Biochemist: What sequences do we start from?

Structural biologist: The target is an S-4TM family putative pore-forming effector from Holdemanella biformis, possibly just one domain: MKATEILKRQNEDKFLKIQYASCFYFNLAEKYDNWLCVMLLLTPFCIFMPESWNPCFMKIFPILLNAFSFILDKLKSIHVKDAALLRNYYDARVLDINPNSFSESDELKVLDKTETIFSKHEDQGLVQIRNTGYDKPRGVRDWYDIPKSLDGTKAQFECQKSNENWDKKLNKSRLLKLHV

The starting minibinder is: SDDDDSDEGRRRRAARYNAYLAEIAQLPPGSDATMRLAERAVADPALEIQELGVQLYSLALRARRPAGYYPQQ

Predicted starting complex, target first:
Amino acid sequence: MKATEILKRQNEDKFLKIQYASCFYFNLAEKYDNWLCVMLLLTPFCIFMPESWNPCFMKIFPILLNAFSFILDKLKSIHVKDAALLRNYYDARVLDINPNSFSESDELKVLDKTETIFSKHEDQGLVQIRNTGYDKPRGVRDWYDIPKSLDGTKAQFECQKSNENWDKKLNKSRLLKLHV
Amino acid sequence: SDDDDSDEGRRRRAARYNAYLAEIAQLPPGSDATMRLAERAVADPALEIQELGVQLYSLALRARRPAGYYPQQ
Repeated sequence: MKATEILKRQNEDKFLKIQYASCFYFNLAEKYDNWLCVMLLLTPFCIFMPESWNPCFMKIFPILLNAFSFILDKLKSIHVKDAALLRNYYDARVLDINPNSFSESDELKVLDKTETIFSKHEDQGLVQIRNTGYDKPRGVRDWYDIPKSLDGTKAQFECQKSNENWDKKLNKSRLLKLHV
Repeated sequence: SDDDDSDEGRRRRAARYNAYLAEIAQLPPGSDATMRLAERAVADPALEIQELGVQLYSLALRARRPAGYYPQQ
């Protein structure tokens, strides 16, 4: 597979919409994760509140907090799985790496979720498929930036290394959030 | 050598390929060890081993993604 084919295929409308939908689900999962962090920070405050406040509230609040956190964590996990499916499909088809490894059910799910997200958020979606990662607001066009001279497995591997590098940056950011 | 088109060269490449498959079978999916093995396979001069390496790298990333969130923005 040539680098020029990857660079062209990644910018087809079908794949731009899939990538937008994947980013949408990842960002939604991050919002739930941020709320979980907020809930964690509130727990010590409620434990140390004066007894003159509602003491029944102090006993019930941690139970409600745990129940809500469980629900948020489940929703986060669902959205992460959906985002991962969309991104894995995008990479398989754009990079031509095991492109037929997806079941018919998974392909239908990718197309359905992509259309659902794009139709509900069309204004944002149109900006995202127009813009690159260097624009404001950032978009999904030109997702991979590899030399056009690369060919075959080297072009595929450079794109895959970019994915791993993004993973490392995100994990570092998540660890900093936890230390706050 | 290992790159030639002789029957012996082909047998050596096939042996290397099968050694990679055996090593893959012993590694946890998505592990750092799997990633390093894939990088070694991509660096191999044989195209079939490079393709195996790319496929292995892709499968390892798929295994890691549900555990982590990796947006571009």

Biochemist: Where do they meet?

Structural biologist: The binder's second and third helices and the following loop lie against a mostly helical target surface, including Arg87, Phe157, Gln160 and Glu164, with Ile97 in a loop. All structures and binding effects here are model predictions, and experiments might show otherwise.

Biochemist: What do the binder mutations methionine 35 to phenylalanine and serine 58 to asparagine do?

Structural biologist: Met35, in helix 2, rests against target Glu164, and Ser58, in helix 3, against Ile97. Predicted binding is stronger, so this becomes the reference, the design to beat. Both new residues keep the same partners, leaving the gain unexplained.

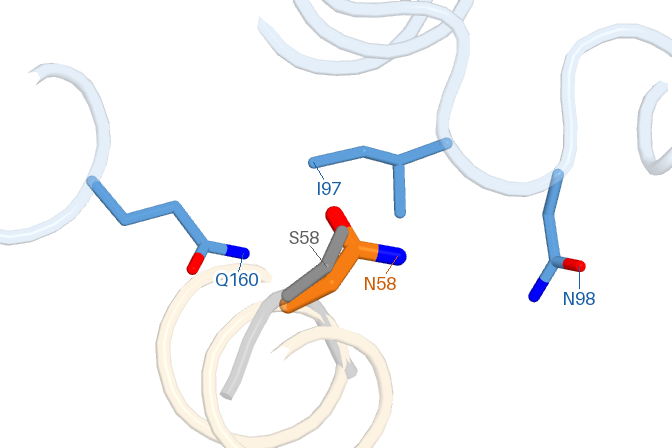
Serine 58 to asparagine near target Ile97, Asn98 and Gln160, with the old side chain gray, the new orange and target residues blue. These views use one predicted model apiece and draw its polar contacts as dashes; the text counts only contacts that most of the models share.

Biochemist: Next, arginine 65 to tyrosine and proline 66 to alanine?

Structural biologist: In helix 3, Arg65 touches target Arg87, hydrogen-bonds to Asn88 and forms a salt bridge with Asp91; Pro66 contacts Ala84. The modelled interface improves, and both mutations join the reference. Tyr65 lies against Ala84 and Arg87 and hydrogen-bonds to Asn163, while Ala66 only grazes the target. Removing a positive charge beside Arg87 may help, as may relieving the helix of a proline.

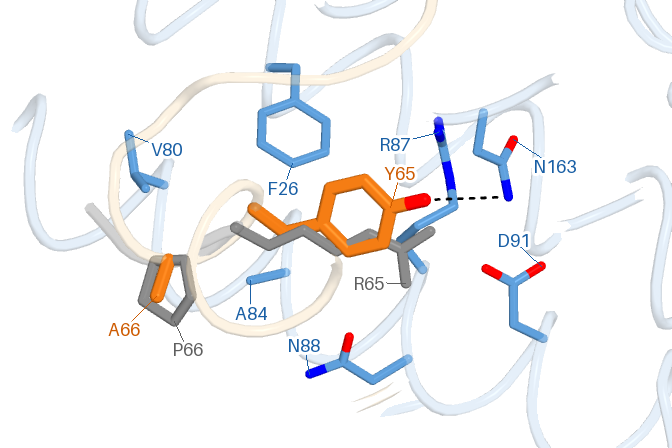
Arginine 65 to tyrosine and proline 66 to alanine near target Ala84, Arg87 and Asn163.

Biochemist: And valine 54 to isoleucine with glutamine 73 to glutamate?

Structural biologist: Val54, in helix 3, contacts target Ile97, Thr153 and Gln156. The terminal Gln73 touches Gly133, Trp143 and Trp166. Predicted binding is essentially unchanged, so the reference stays. Ile54 also reaches Phe157, while Glu73 has no lasting contact. The effects may cancel, or both be small.

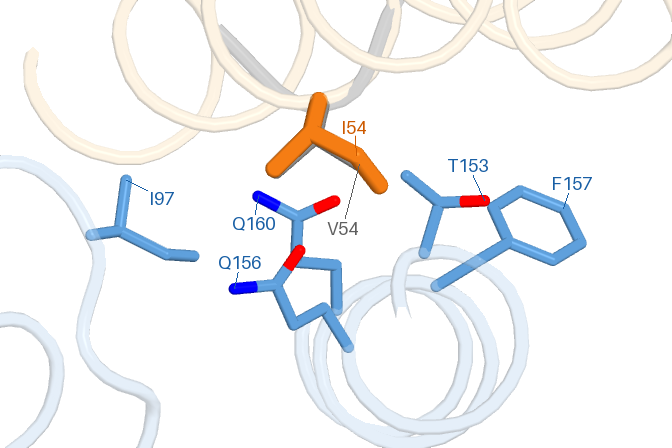
Valine 54 to isoleucine among target Ile97, Thr153 and Phe157.

Biochemist: What about glutamine 55 to arginine and asparagine 58 to tyrosine?

Structural biologist: Gln55, in helix 3, hydrogen-bonds to target Asn98, and Asn58 meets Ile97. The modelled interface holds level, and neither is kept. Arg55 touches Asn98 without that bond, while Tyr58 spreads across Asn88, Asp91, Ala92, Ile97 and Asn98. Broader contact need not bring a gain.

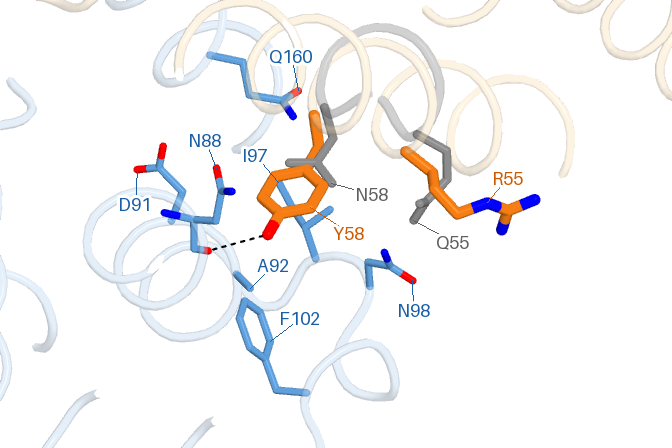
Asparagine 58 to tyrosine and glutamine 55 to arginine near target Asn88, Ile97 and Asn98.

Biochemist: Phenylalanine 35 to arginine, with glutamine 73 to serine?

Structural biologist: Phe35 leans on target Glu164, and Gln73 hydrogen-bonds with Arg138 and Trp143 through backbone atoms. Predicted binding is weaker, so both are dropped. Arg35 forms a salt bridge with Glu164, but binder Arg36 loses its own, suggesting a mere trade. Ser73 only brushes the target. Either mutation could be responsible.

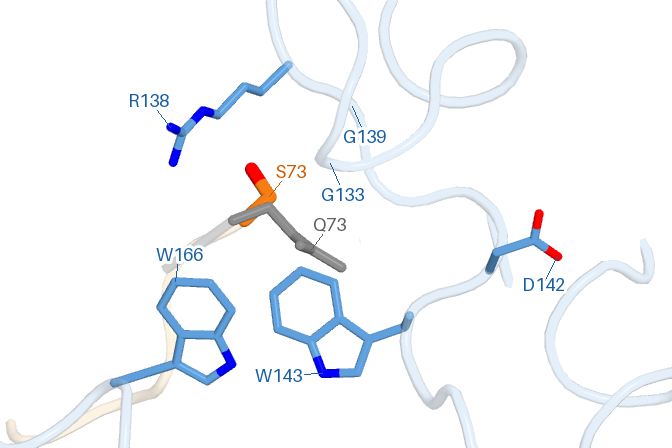
Glutamine 73 to serine near target Arg138, Gly139 and Trp143.

Biochemist: How about tyrosine 65 to isoleucine and glutamine 73 to methionine?

Structural biologist: Tyr65 spans target Ala84, Arg87 and Asn163, and Gln73 sits by Trp143. The modelled interface deteriorates sharply; the reference stands. Ile65 retains only Ala84, and Met73 shifts to skim Cys23 and Asn27. Since Gln73's contacts were lost earlier without net cost, the missing ring is the likelier cause, though it isn't isolated.

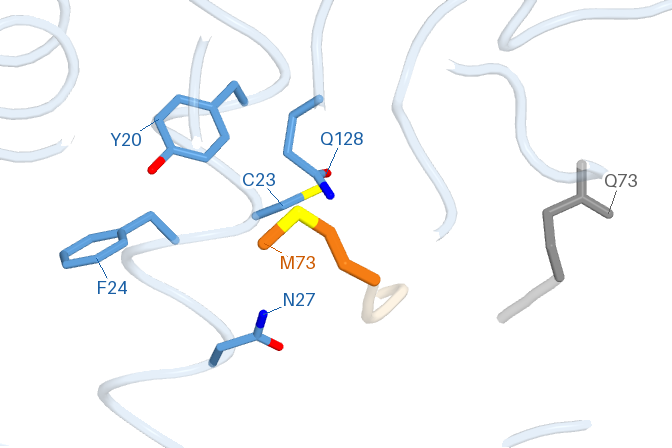
Glutamine 73 to methionine near target Cys23 and Asn27, with the old binder laid onto the new pose.

Biochemist: Then tyrosine 57 to tryptophan and proline 71 to aspartate?

Structural biologist: Tyr57, in helix 3, lies along target Phe157, Gln160 and Lys161 and hydrogen-bonds to Glu164. The loop residue Pro71 nestles against Arg87, Trp143, Asn163 and Trp166. This pair gives much weaker predicted binding and is discarded. Trp57 keeps its neighbours but hydrogen-bonds to the Gln160 backbone instead, and Asp71 has no stable contact. A carboxylate probably replaces proline poorly against tryptophans, though Trp57 may contribute.

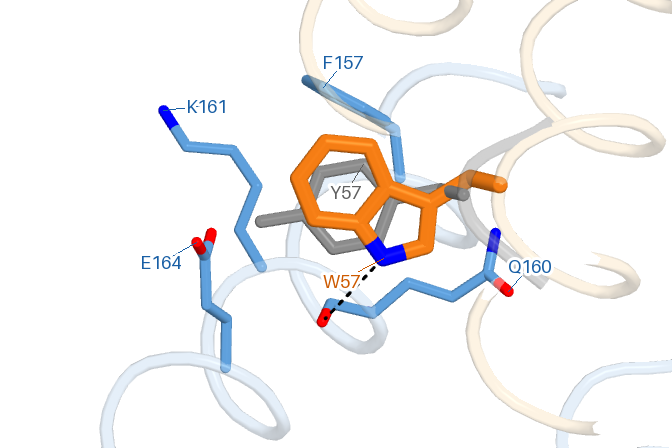
Tyrosine 57 to tryptophan beside target Phe157, Gln160, Lys161 and Glu164.

Biochemist: What happens with valine 42 to aspartate and arginine 62 to tryptophan?

Structural biologist: Val42, in helix 2, meets target Phe157, and Arg62, in helix 3, touches Asn88. The modelled interface deteriorates severely, so neither stays. The binder cannot be placed reliably; a charge against Phe157 or crowding near Asn88 could be why.

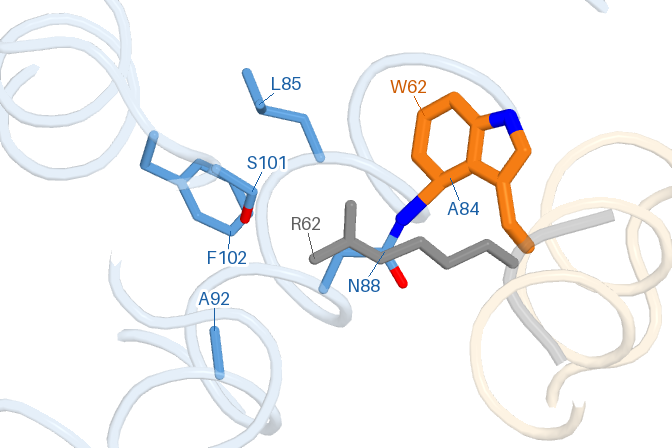
Arginine 62 to tryptophan near target Asn88, Ser101 and Phe102.

Biochemist: And glutamate 51 to glutamine with tyrosine 65 to phenylalanine?

Structural biologist: Glu51, in helix 3, grazes target Thr153, while Tyr65 hydrogen-bonds to Asn163. Predicted binding hardly moves, and the reference remains. Gln51 settles against Thr153. Phe65 loses the hydrogen bond but keeps Ala84 and Arg87, suggesting the ring matters more than the hydroxyl.

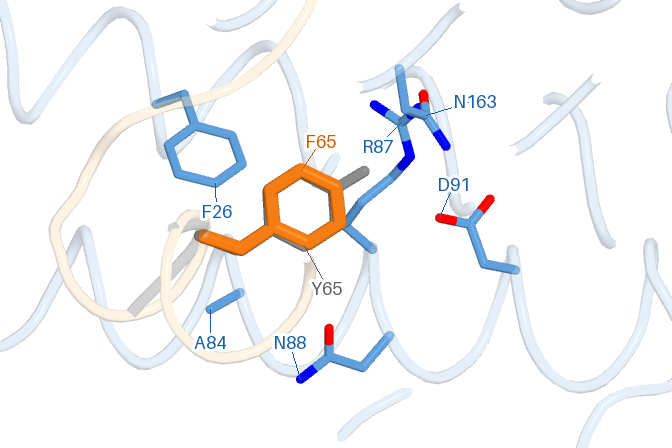
Tyrosine 65 to phenylalanine near target Ala84, Arg87 and Asn163.

Biochemist: Glutamate 39 to proline and alanine 66 to arginine?

Structural biologist: Glu39, in helix 2, contacts target Phe157 and forms a salt bridge with Lys161; Ala66 skims Val80 and Ala84. Predicted binding is far weaker, and both are dropped. No trustworthy pose emerges. Proline may disrupt the helix, or arginine may suit those nonpolar neighbours poorly.

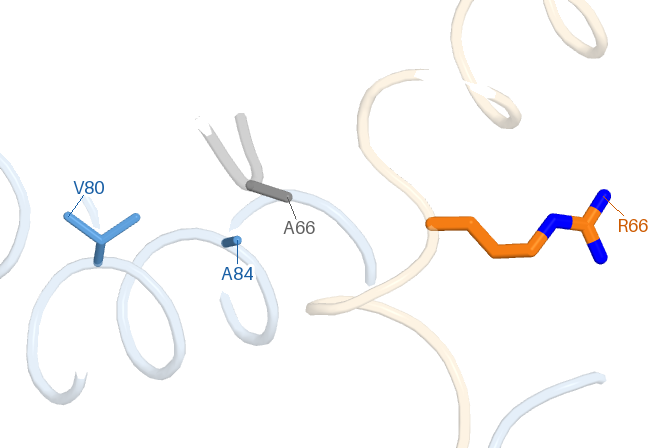
Alanine 66 to arginine near target Val80 and Ala84, with the variant laid onto the earlier design's pose.

Biochemist: What of glutamate 39 to glycine with tyrosine 65 to glutamate?

Structural biologist: These replace the binder's partners for target Phe157 and Lys161, and for Ala84 and Arg87. The modelled interface deteriorates greatly, leaving the reference in place. The binder's position becomes uncertain. Glycine may loosen the helix, and glutamate lacks a ring and would sit near target Asp91.

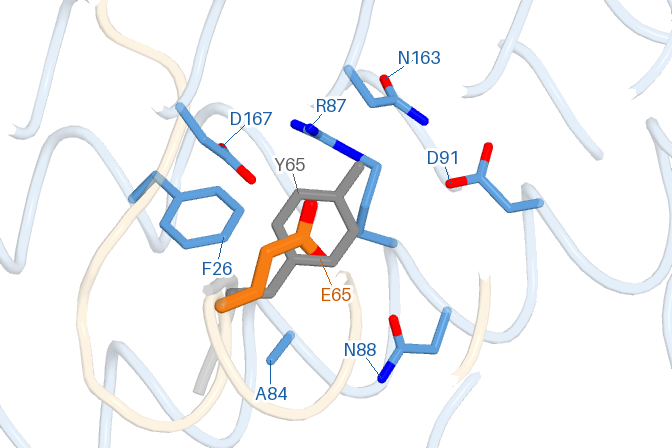
Tyrosine 65 to glutamate near target Arg87, Asp91 and Asn163.

Biochemist: Phenylalanine 35 to isoleucine and asparagine 58 to alanine?

Structural biologist: Phe35 contacts target Glu164, and Asn58 contacts Ile97. Predicted binding is about the same, so neither is adopted. Both replacements make only glancing contact, suggesting neither position needs close packing.

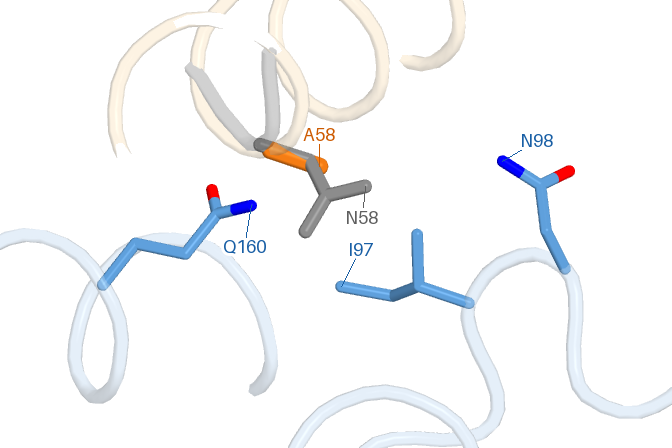
Asparagine 58 to alanine near target Ile97 and Gln160.

Biochemist: How do arginine 64 to tyrosine and glycine 68 to tryptophan fare?

Structural biologist: Arg64, in helix 3, forms a salt bridge with target Asp167, and the backbone of Gly68, in the loop, hydrogen-bonds to Arg174. Much weaker predicted binding rules the pair out. There is no dependable pose; the large rings may crowd the site, or the loop may need glycine's flexibility.

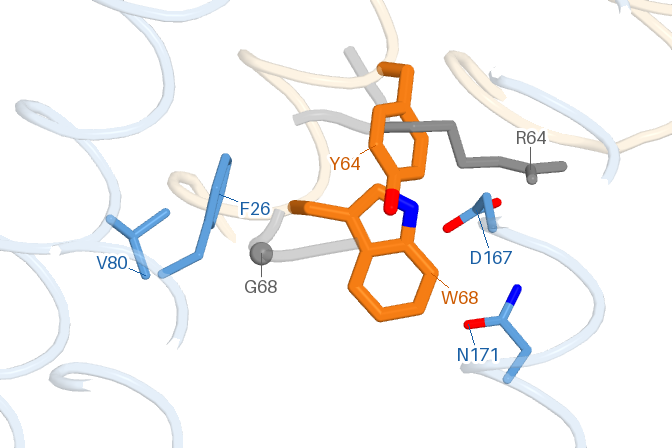
Glycine 68 to tryptophan and arginine 64 to tyrosine near target Phe26, Asp167 and Asn171, with the variant laid onto the earlier design's pose.

Biochemist: And aspartate 5 to proline with proline 28 to alanine?

Structural biologist: Both sit in binder loops without lasting target contact. The modelled interface improves, making this the reference. The new residues also stay clear of the target, so contacts don't explain the gain.

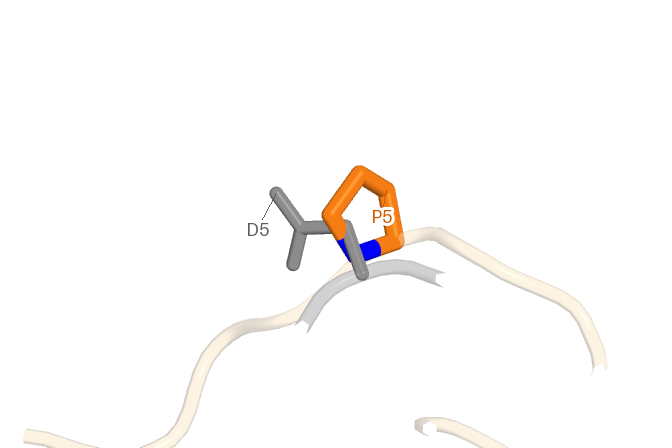
Aspartate 5 to proline, with no target residue close enough to draw.

Biochemist: What about asparagine 58 to glutamine and arginine 64 to asparagine?

Structural biologist: Asn58 touches target Ile97, and Arg64 pairs with Asp167. Predicted binding shows little change, and the reference stays. Gln58 hydrogen-bonds to Asn98 and the Ile97 backbone, while Asn64 only brushes Asp167. The salt bridge is either dispensable or compensated.

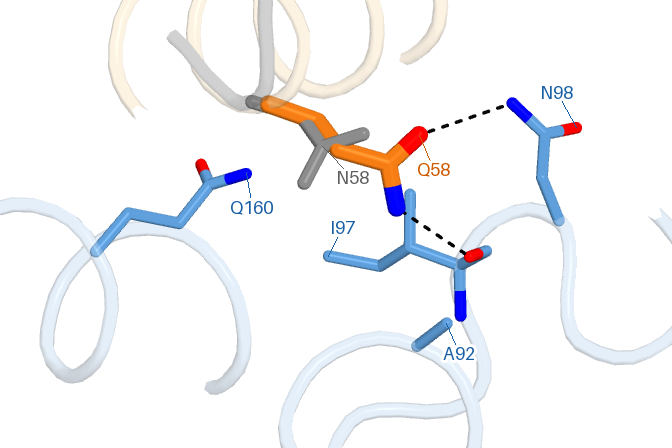
Asparagine 58 to glutamine near target Ile97 and Asn98.

Biochemist: Which design is best overall?

Structural biologist: The one carrying Pro5, Ala28, Phe35, Asn58, Tyr65 and Ala66. Its modelled interface is confident, with predicted binding far stronger than at the start: SDDDPSDEGRRRRAARYNAYLAEIAQLAPGSDATFRLAERAVADPALEIQELGVQLYNLALRARYAAGYYPQQ

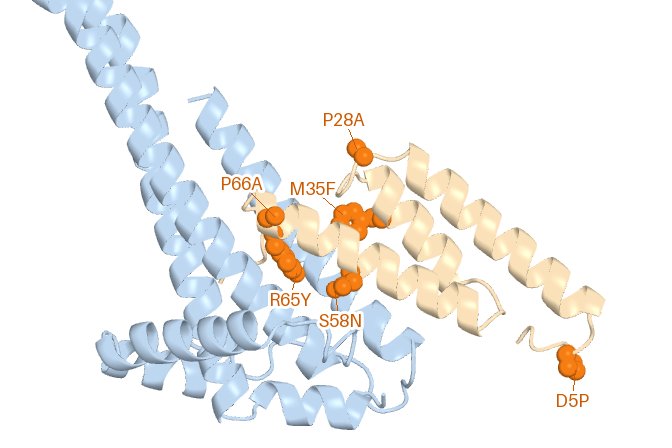
The final complex, target pale blue and binder pale orange, with side chains that differ from the start as orange spheres.

Biochemist: So what does this target want?

Structural biologist: Every step pairs two mutations, so single positions remain inferences. The predictions favor an aromatic ring at binder position 65 against target Ala84 and Arg87, with alanine at 66. They favor keeping binder Glu39, Val42 and Tyr57 around target Phe157, valine or isoleucine at 54 by Ile97, and Gly68 and Pro71 in the loop, with the proline against the target's tryptophans. Binder position 58 tolerates varied sizes, and 35 accepts phenylalanine or isoleucine. They argue against helix breakers at 39, acidic residues at 42, 65 or 71, and bulky replacements at 62, 66 or 68.